# Reading a nanobody's grip on a sugar-transporter subunit

The surface this binder covers is mostly helical. Leucines, alanines and methionines give it a greasy middle, while arginines and acidic residues supply charge around them. Nearby loops and a histidine on a strand complete the site. It belongs to the PTS sugar transporter subunit IIA from Collinsella, a member of a family that relays phosphate during bacterial sugar uptake. The chain shown may be one domain of the protein.

The binder is a nanobody, a single antibody domain that reaches its target through three loops, CDR1, CDR2 and CDR3. All structures and binding effects described here are computed predictions, not measurements.

Target sequence: MLKRLDIAAATASLAQRAQRAIADRGDAPEVAGPVPECHVATDQSLADRDGALDFIARRAVELGLAHDANELKEALLRREVEGTTGMMDGFAIPHAKAETIECVSVLVVKDADGIEGWDTMDELPVHVAIALLVPVSHGAAAHLRLLSKLADALMDEGFRASVKSSDDPEEIASLVTARFV

Starting binder sequence: QVQLQESGGGLVQAGGSLRLSCAASGSTISTKLVGWYRQAPGKEREFVAGINALDYTDYADSVKGRFTISRDNAKNTVYLQMNSLKPEDTAVYYCAVLTGGGFLPVPRSADYYDYWGQGTQVTVSS

Predicted structure:
């Protein structure tokens, strides 16, 4: 069977190239834009926080969202040292602003068994990581605004329940996209 | 615009206590993330403690167990209770607020905070 992921990755690359062309003209968007289905990875088995961040970094490069997986992983880890990104109710919002990042991007990773070693505000394990990747060309205020929208979405019990109960990447991508528009 | 006014600093002997206040105006801090930072002469500003809109708190390792951050929403004020003070706690103490993303776990980097107070001096003598 031909892997669905390869086709989806090619589609995401085309969308990412269009987004990069807009940013190169200095018209960087104020919002994250639609989250493609291929940015959502369900049914993962990740050993711990560092493994989850490694997966996010490698996946971002595979999708053309960043160009150096080691640099991106290091930026994500450095952000964790400055204070956990673990939220509550099984969610985390890892994020980074780094030179390797090509465009504003959101990725979602789900691990039903839970991800170890990710400190959270309620001390429960992380099951869903929603990652926000921001290029260094974005101002601090724009970066914080995007992050604030994501954090605000996680205060919505209906949103959290819907994301946790769904195994459908397209549905999850649609749910997350709606919080950024 | 948020305006922040620190108070409660002063001179105290080692082992003593002080309570700093950060009174806010122009915005309600109950929905905001508030942090305390300090800067000693010749050093970079460093994180001390923070509290978010959910009352989740975090502390620098150097003050954990000695300092307590709290919020009084009725007075629109955040406090830093500083016990067992040491000479190395000598610094200008600043409060800062992040107006968006008040539900974030407390970020330690000063770059996250939008508005800053003028600072209050704490001096701990041996």
């Amino acid at each position: 069977m031909l892997k669905r992921l390869d086709i989806a990755a090619a589609t995401a690359s085309l969308a990412q190239r269009a987004q990069r062309a807009i940013a190169d003209r200095g018209d960087a968007p104020e919002v994250a834009g639609p989250v493609p289905e291929c940015h959502v990875a369900t049914d993962q088995s990740l050993a711990d926080r560092d493994g989850a961040l490694d997966f996010i970094a490698r996946r971002a490069v595979e999708l053309g969202l960043a160009h150096d997986a080691n640099e991106l992983k290091e930026a994500l880890l450095r952000r964790e040292v400055e204070g956990t990104t673990g939220m509550m109710d099984g969610f985390a919002i890892p994020h980074a602003k780094a030179e390797t990042i090509e465009c504003v991007s959101v990725l979602v990773v789900k691990d039903a068994d839970g991800i170890e070693g990710w400190d959270t505000m309620d001390e429960l394990p992380v099951h869903v990581a929603i990652a926000l990747l921001v290029p260094v060309s974005h101002g601090a205020a724009a970066h914080l605004r995007l992050l604030s929208k994501l954090a605000d979405a996680l205060m919505d019990e209906g949103f959290r329940a819907s994301v946790k109960s769904s195994d459908d990447p397209e549905e999850i991508a649609s749910l997350v996209t709606a919080r950024f528009v | 615009q948020v305006q922040l006014q620190e108070s409660g600093g002063g001179l105290v002997q080692a082992g003593g206590s002080l309570r700093l206040s950060c009174a806010a105006s122009g915005s309600t801090i109950s929905t905001k993330l508030v942090g305390w930072y300090r800067q000693a002469p010749g050093k970079e500003r460093e994180f001390v403690a923070g509290i978010n809109a959910l009352d989740y708190t975090d502390y620098a390792d150097s003050v954990k167990g000695r300092f307590t951050i709290s919020r009084d929403n009725a007075k629109n004020t955040v406090y830093l209770q500083m016990n067992s003070l040491k000479p190395e706690d000598t610094a200008v103490y600043y409060c800062a607020v992040l107006t968006g993303g008040g539900f974030l776990p407390v970020p330690r980097s000063a770059d996250y905070y939008d508005y800053w107070g003028q600072g209050t001096q704490v001096t701990v003598s041996s």

Residues are numbered sequentially along each chain. In the starting model, the binder's L54 and F103 pack against the target's M155, and L104 lies on L147 and A151. Y56 and P105 meet M121, with P105 also touching M87. Y112 hydrogen-bonds to R79 and H95, and R108 sits against E82. Each step below makes one replacement in the current best design, called the parent.

## CDR3 between E82 and R25

The first step is R108D, in CDR3. Once the R108D variant is considered, binding to the target is expected to decrease sharply relative to the parent, which stays unchanged. In the parent, R108 packs on the target's E82 and shares a backbone-to-backbone hydrogen bond with it. D108 has no reliably modelled placement. A likely reason is charge: the replacement swaps a positive side chain for a negative one beside an acidic residue.

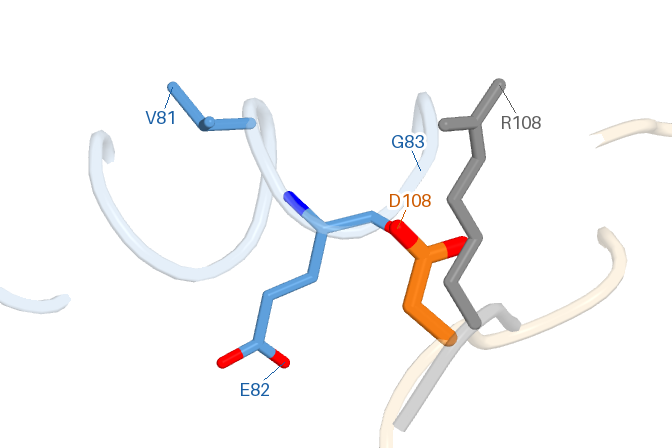
Close-up of R108D near the target's V81, E82 and G83, with the old side chain in gray, the new one in orange and the target's residues in blue. Throughout, dashed lines are the polar contacts of just the one model drawn; only those that persist from model to model count as bonds in the text.

The next step is G100V, also in CDR3. The way I see it, G100V is a clear predicted gain for binding, and the variant becomes the parent. G100 has no side chain beyond a hydrogen and only grazes the target's S148. V100 packs on the target's R25, and the binder's P105 adds a contact with T85. The extra contact surface of valine plausibly helps, lying along the carbon-rich part of the arginine.

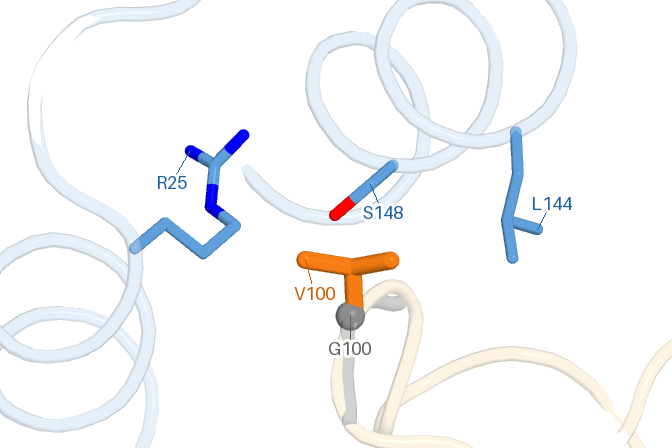
Close-up of G100V, with the target's R25, L144 and S148 drawn.

## CDR2 and CDR1 beside R17 and D24

D55G removes an acidic side chain from CDR2. With D55G applied, binding to the target is presumably much reduced, so the parent is kept. Neither D55 nor G55 holds a steady target contact in these models, so the contacts alone do not explain the size of the drop. One possibility is the lost negative charge, since the target's basic R17 lies nearby.

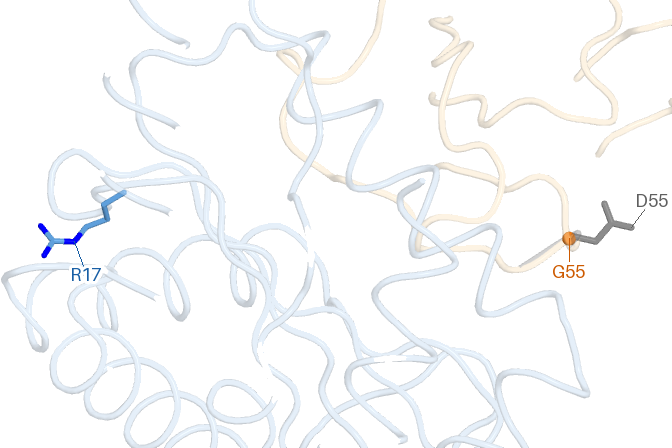
Close-up of D55G, with the target's R17 drawn.

K32Y is in CDR1. Under K32Y, predicted affinity for the target goes down, a plain loss rather than a drastic one, and the parent stays. K32 lightly touches the target's D24, while Y32 keeps no steady contact. The binder also settles in a somewhat different position, which blurs the comparison. Still, lysine's positive charge suits an acidic neighbor, and tyrosine has none to offer.

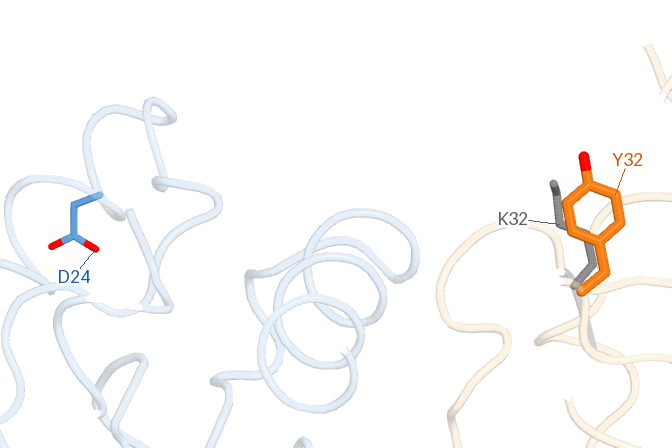
Close-up of K32Y, with the target's D24 drawn.

## Leucines over L144, M121 and M155

L98S shortens a greasy side chain at the start of CDR3. Once the L98S variant is considered, binding to the target is expected to increase clearly relative to the parent, and the variant takes over as parent. The direct contact actually shrinks: L98 packs on the target's L144, whereas S98 only brushes it. Elsewhere, the binder's Y112 gains packing on L147, and the backbone hydrogen bond to S148 passes from G101 to V100. The gain may therefore come from how the rest of CDR3 settles, though the contacts do not prove it.

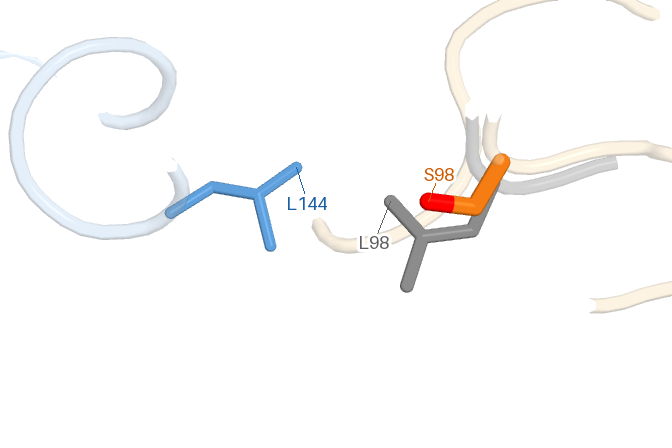
Close-up of L98S, with the target's L144 drawn.

L54F puts an aromatic ring in CDR2. The way I see it, L54F is a non-event for predicted binding, and the parent is retained. L54 packs on the target's M121 and M155; F54 keeps both and adds L14. The binder shifts, V100 packs on R25, and F103 reaches A18 and A151. Both side chains are hydrophobic and suit this greasy patch, which may be why the added contacts bring no net predicted benefit.

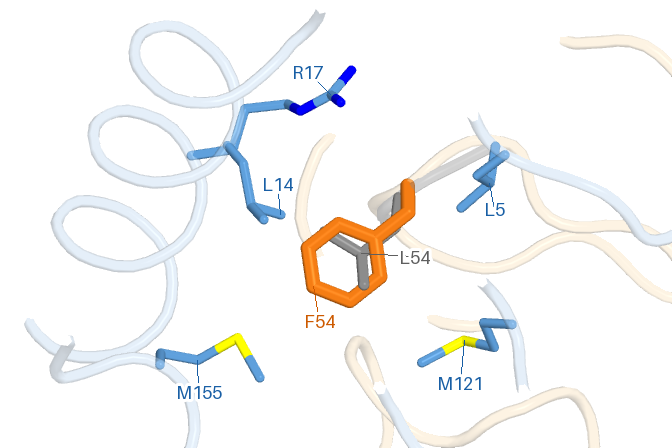
Close-up of L54F, with the target's L5, L14, R17, M121 and M155 drawn.

## P105 and G101 along CDR3

P105L exchanges one hydrophobic residue for another. With P105L applied, binding to the target is presumably much reduced, and the parent carries on. P105 packs on the target's T84, T85, M87 and M121. L105 keeps the two methionines but loses both threonines. Greasiness alone does not seem to be enough here; proline's compact, rigid shape may suit the site better than leucine's flexible chain.

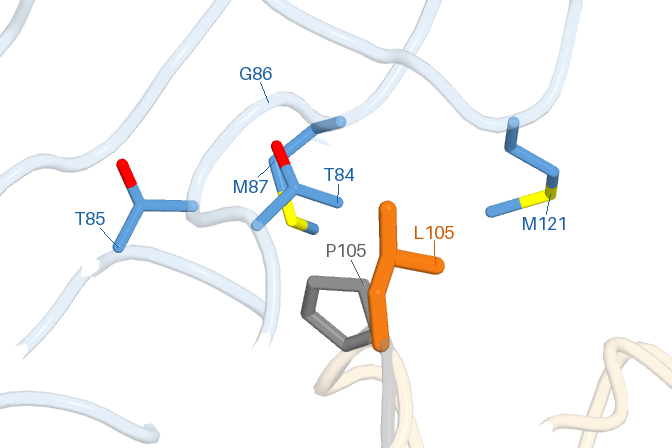
Close-up of P105L, with the target's T84, T85, G86, M87 and M121 drawn.

G101R places a long, charged side chain where there was none. Under G101R, predicted affinity for the target goes down steeply, so the parent is unchanged. G101 lightly touches the target's S148, while R101 packs on L144. That new contact comes as the binder's P105 loses its packing on T85. Arginine's bulk and charge are probably a poor match for a tight spot beside a leucine.

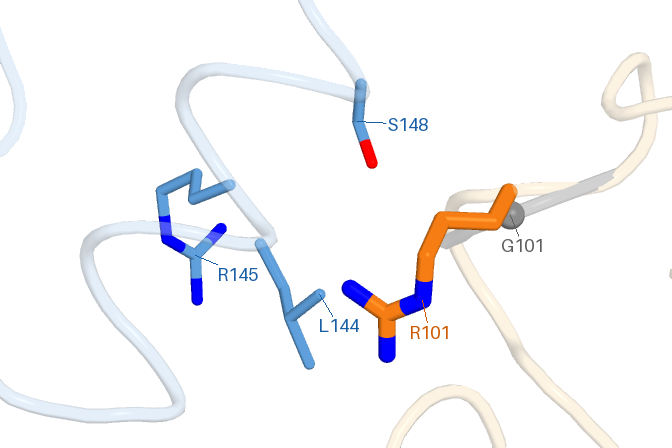
Close-up of G101R, with the target's L144, R145 and S148 drawn.

## Tyrosines and neighbors at M121, R79 and H95

Y56T trims an aromatic residue in CDR2. Once the Y56T variant is considered, binding to the target is expected to decrease greatly relative to the parent, which remains in place. Both Y56 and T56 pack on the target's M121, but the binder's position shifts. Threonine is much smaller and has no ring, so it probably covers the methionine less well.

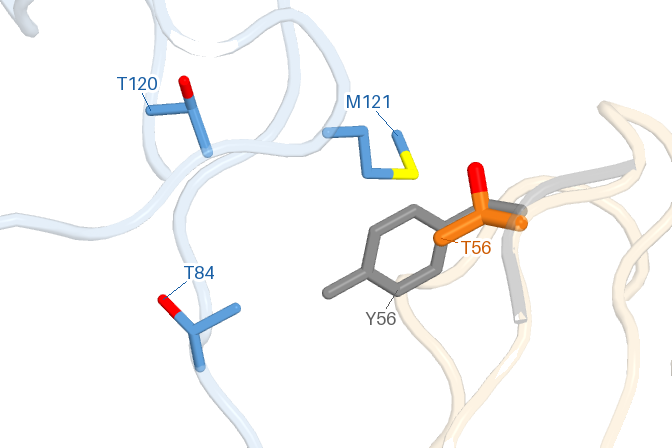
Close-up of Y56T, with the target's T84, T120 and M121 drawn.

Y112S makes a similar cut in CDR3. The way I see it, Y112S is a plain predicted loss for binding, and the parent holds. Y112 hydrogen-bonds to the target's R79 and H95 and packs on L144 and L147. S112 keeps only a faint touch on L144. Serine is polar too, but it is probably too short to replace either the hydrogen bonds or the packing.

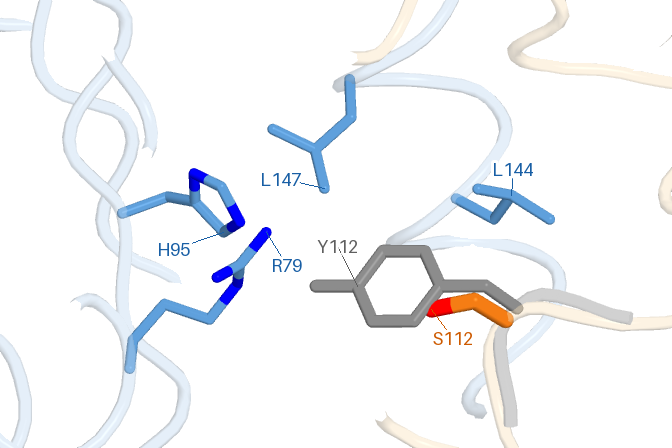
Close-up of Y112S, with the target's R79, H95, L144 and L147 drawn.

N52K brings a longer, positively charged side chain into CDR2. With N52K applied, binding to the target is presumably much reduced, leaving the parent as it was. N52 only skims the target's M121, and K52 cannot be placed with confidence. The likely problem is a charged chain beside a greasy methionine that offers it no partner.

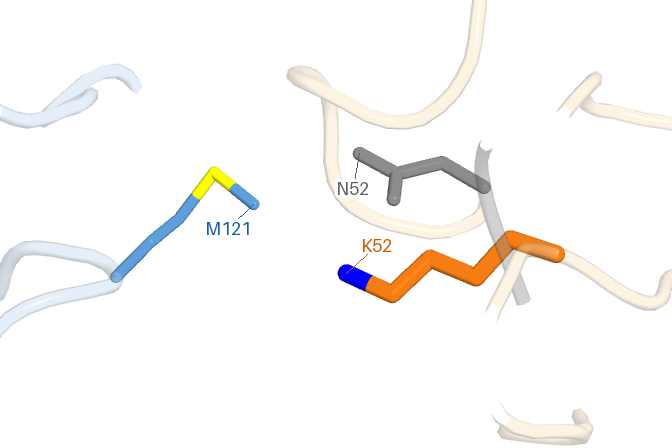
Close-up of N52K, with the target's M121 drawn.

P105H returns to the proline of CDR3. Under P105H, predicted affinity for the target goes down heavily, and the parent stays. The packing of P105 on the target's T84, T85, M87 and M121 has no dependable counterpart, because the model gives H105 no clear position. Histidine is larger and more polar than proline, which probably makes it a poorer fit between the methionines.

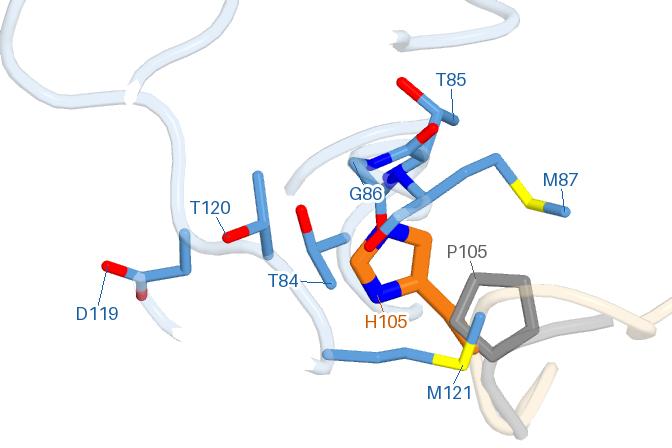
Close-up of P105H, with the target's T84, T85, G86, M87, D119, T120 and M121 drawn.

## Y56, Y112, L104 and the end of CDR3

Y56W enlarges the CDR2 aromatic. Once the Y56W variant is considered, binding to the target is expected to decrease strongly relative to the parent, which is kept. W56 still packs on the target's M121 and even adds T120, so the listed contacts do not explain the loss. Tryptophan's greater bulk may be hard to accommodate here.

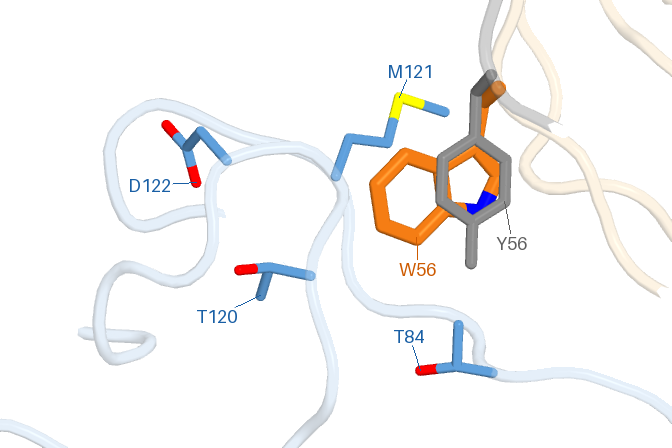
Close-up of Y56W, with the target's T84, T120, M121 and D122 drawn.

Y112R swaps the CDR3 tyrosine for a positive side chain. The way I see it, Y112R is a large predicted loss for binding, and the parent does not change. The hydrogen bonds to the target's R79 and H95 and the packing on L144 and L147 give way to a side chain with no trustworthy placement. Arginine facing the target's own R79 probably suffers from like-charge repulsion.

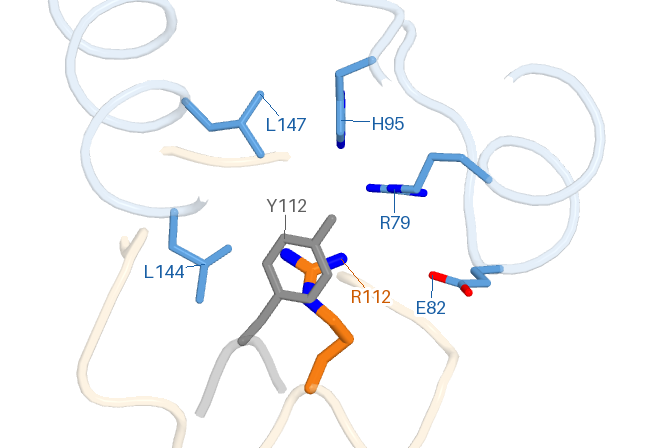
Close-up of Y112R, with the target's R79, E82, H95, L144 and L147 drawn.

L104N puts a polar side chain in the middle of CDR3. With L104N applied, binding to the target is presumably much reduced, and the parent is retained. N104 still packs on the target's L147 and adds S148. Around it, Y56 gains T84, P105 gains I93, and the side chain of R108 hydrogen-bonds to the backbone of E82. In exchange, V100 loses its backbone hydrogen bond to S148, and P105 loses T84 and M121. A polar amide is likely a weaker partner than leucine for this greasy surface.

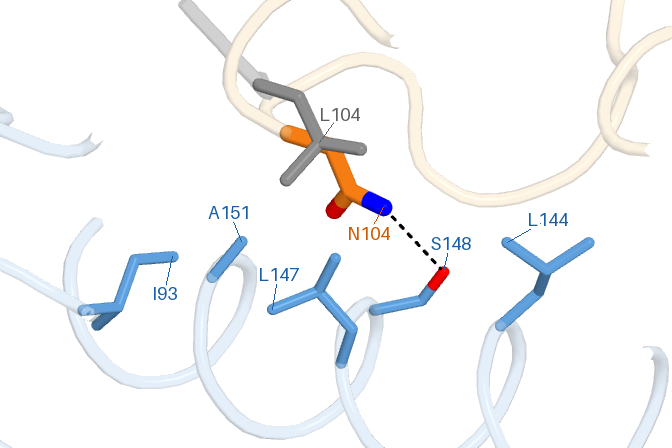
Close-up of L104N, with the target's I93, L144, L147, S148 and A151 drawn.

D114E lengthens an acidic side chain near the end of CDR3. Under D114E, predicted affinity for the target goes up clearly, and the variant becomes the parent. Neither D114 nor E114 has a steady target contact. The changes appear elsewhere: the binder's T31, in CDR1, packs on R20 and A21 and hydrogen-bonds to D24, while Y112 loses its packing on L147. Any benefit would have to be indirect, and the contacts do not show how it arises.

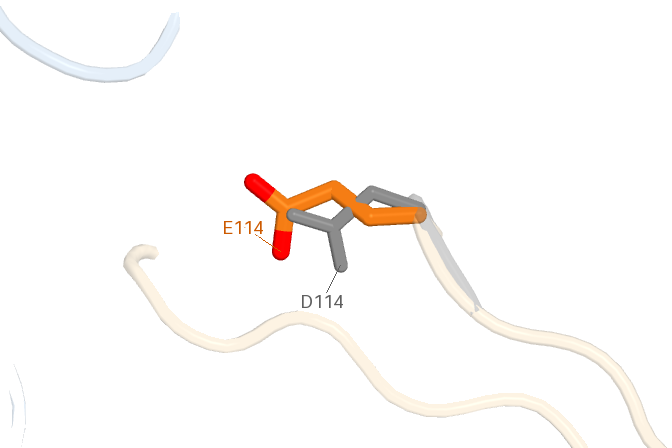
Close-up of D114E, where no target residue is near enough to be drawn.

## The assembled interface

The overall best design combines G100V, L98S and D114E, and its predicted binding is far better than the starting design's. Its interface is modelled with confidence.

Final binder sequence: QVQLQESGGGLVQAGGSLRLSCAASGSTISTKLVGWYRQAPGKEREFVAGINALDYTDYADSVKGRFTISRDNAKNTVYLQMNSLKPEDTAVYYCAVSTVGGFLPVPRSADYYEYWGQGTQVTVSS

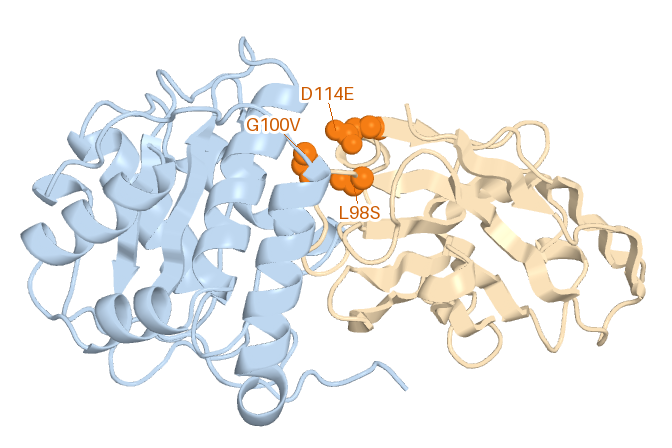
The whole final complex, with the target in pale blue, the binder in pale orange and the side chains that differ from the start as orange spheres.

## What this target wants from a binder

The predictions favor a greasy core with well-matched polar and charged contacts around it. In CDR3, keep L104 on the target's L147 and F103 on its A18, A21 and M155. Position 54 in CDR2 accepts leucine or phenylalanine about equally.

Shape matters near M121. P105 outperforms both leucine and histidine in these predictions, and Y56 outperforms both smaller threonine and larger tryptophan. Y112 should stay aromatic and able to hydrogen-bond with R79 and H95; serine is too small, and arginine brings the wrong charge.

Charge should complement the target. In the final model, K32 forms a salt bridge with D24 and D55 forms one with R17, consistent with the predicted losses when either is replaced. Avoid an acid at 108 beside E82, and avoid lysine at 52 or arginine at 101.

Valine at 100 is favored over glycine, with packing on R25 a plausible reason. Serine at 98 and glutamate at 114 are also favored, but their direct contacts do not explain why, so they are better treated as observations about this design than as general rules.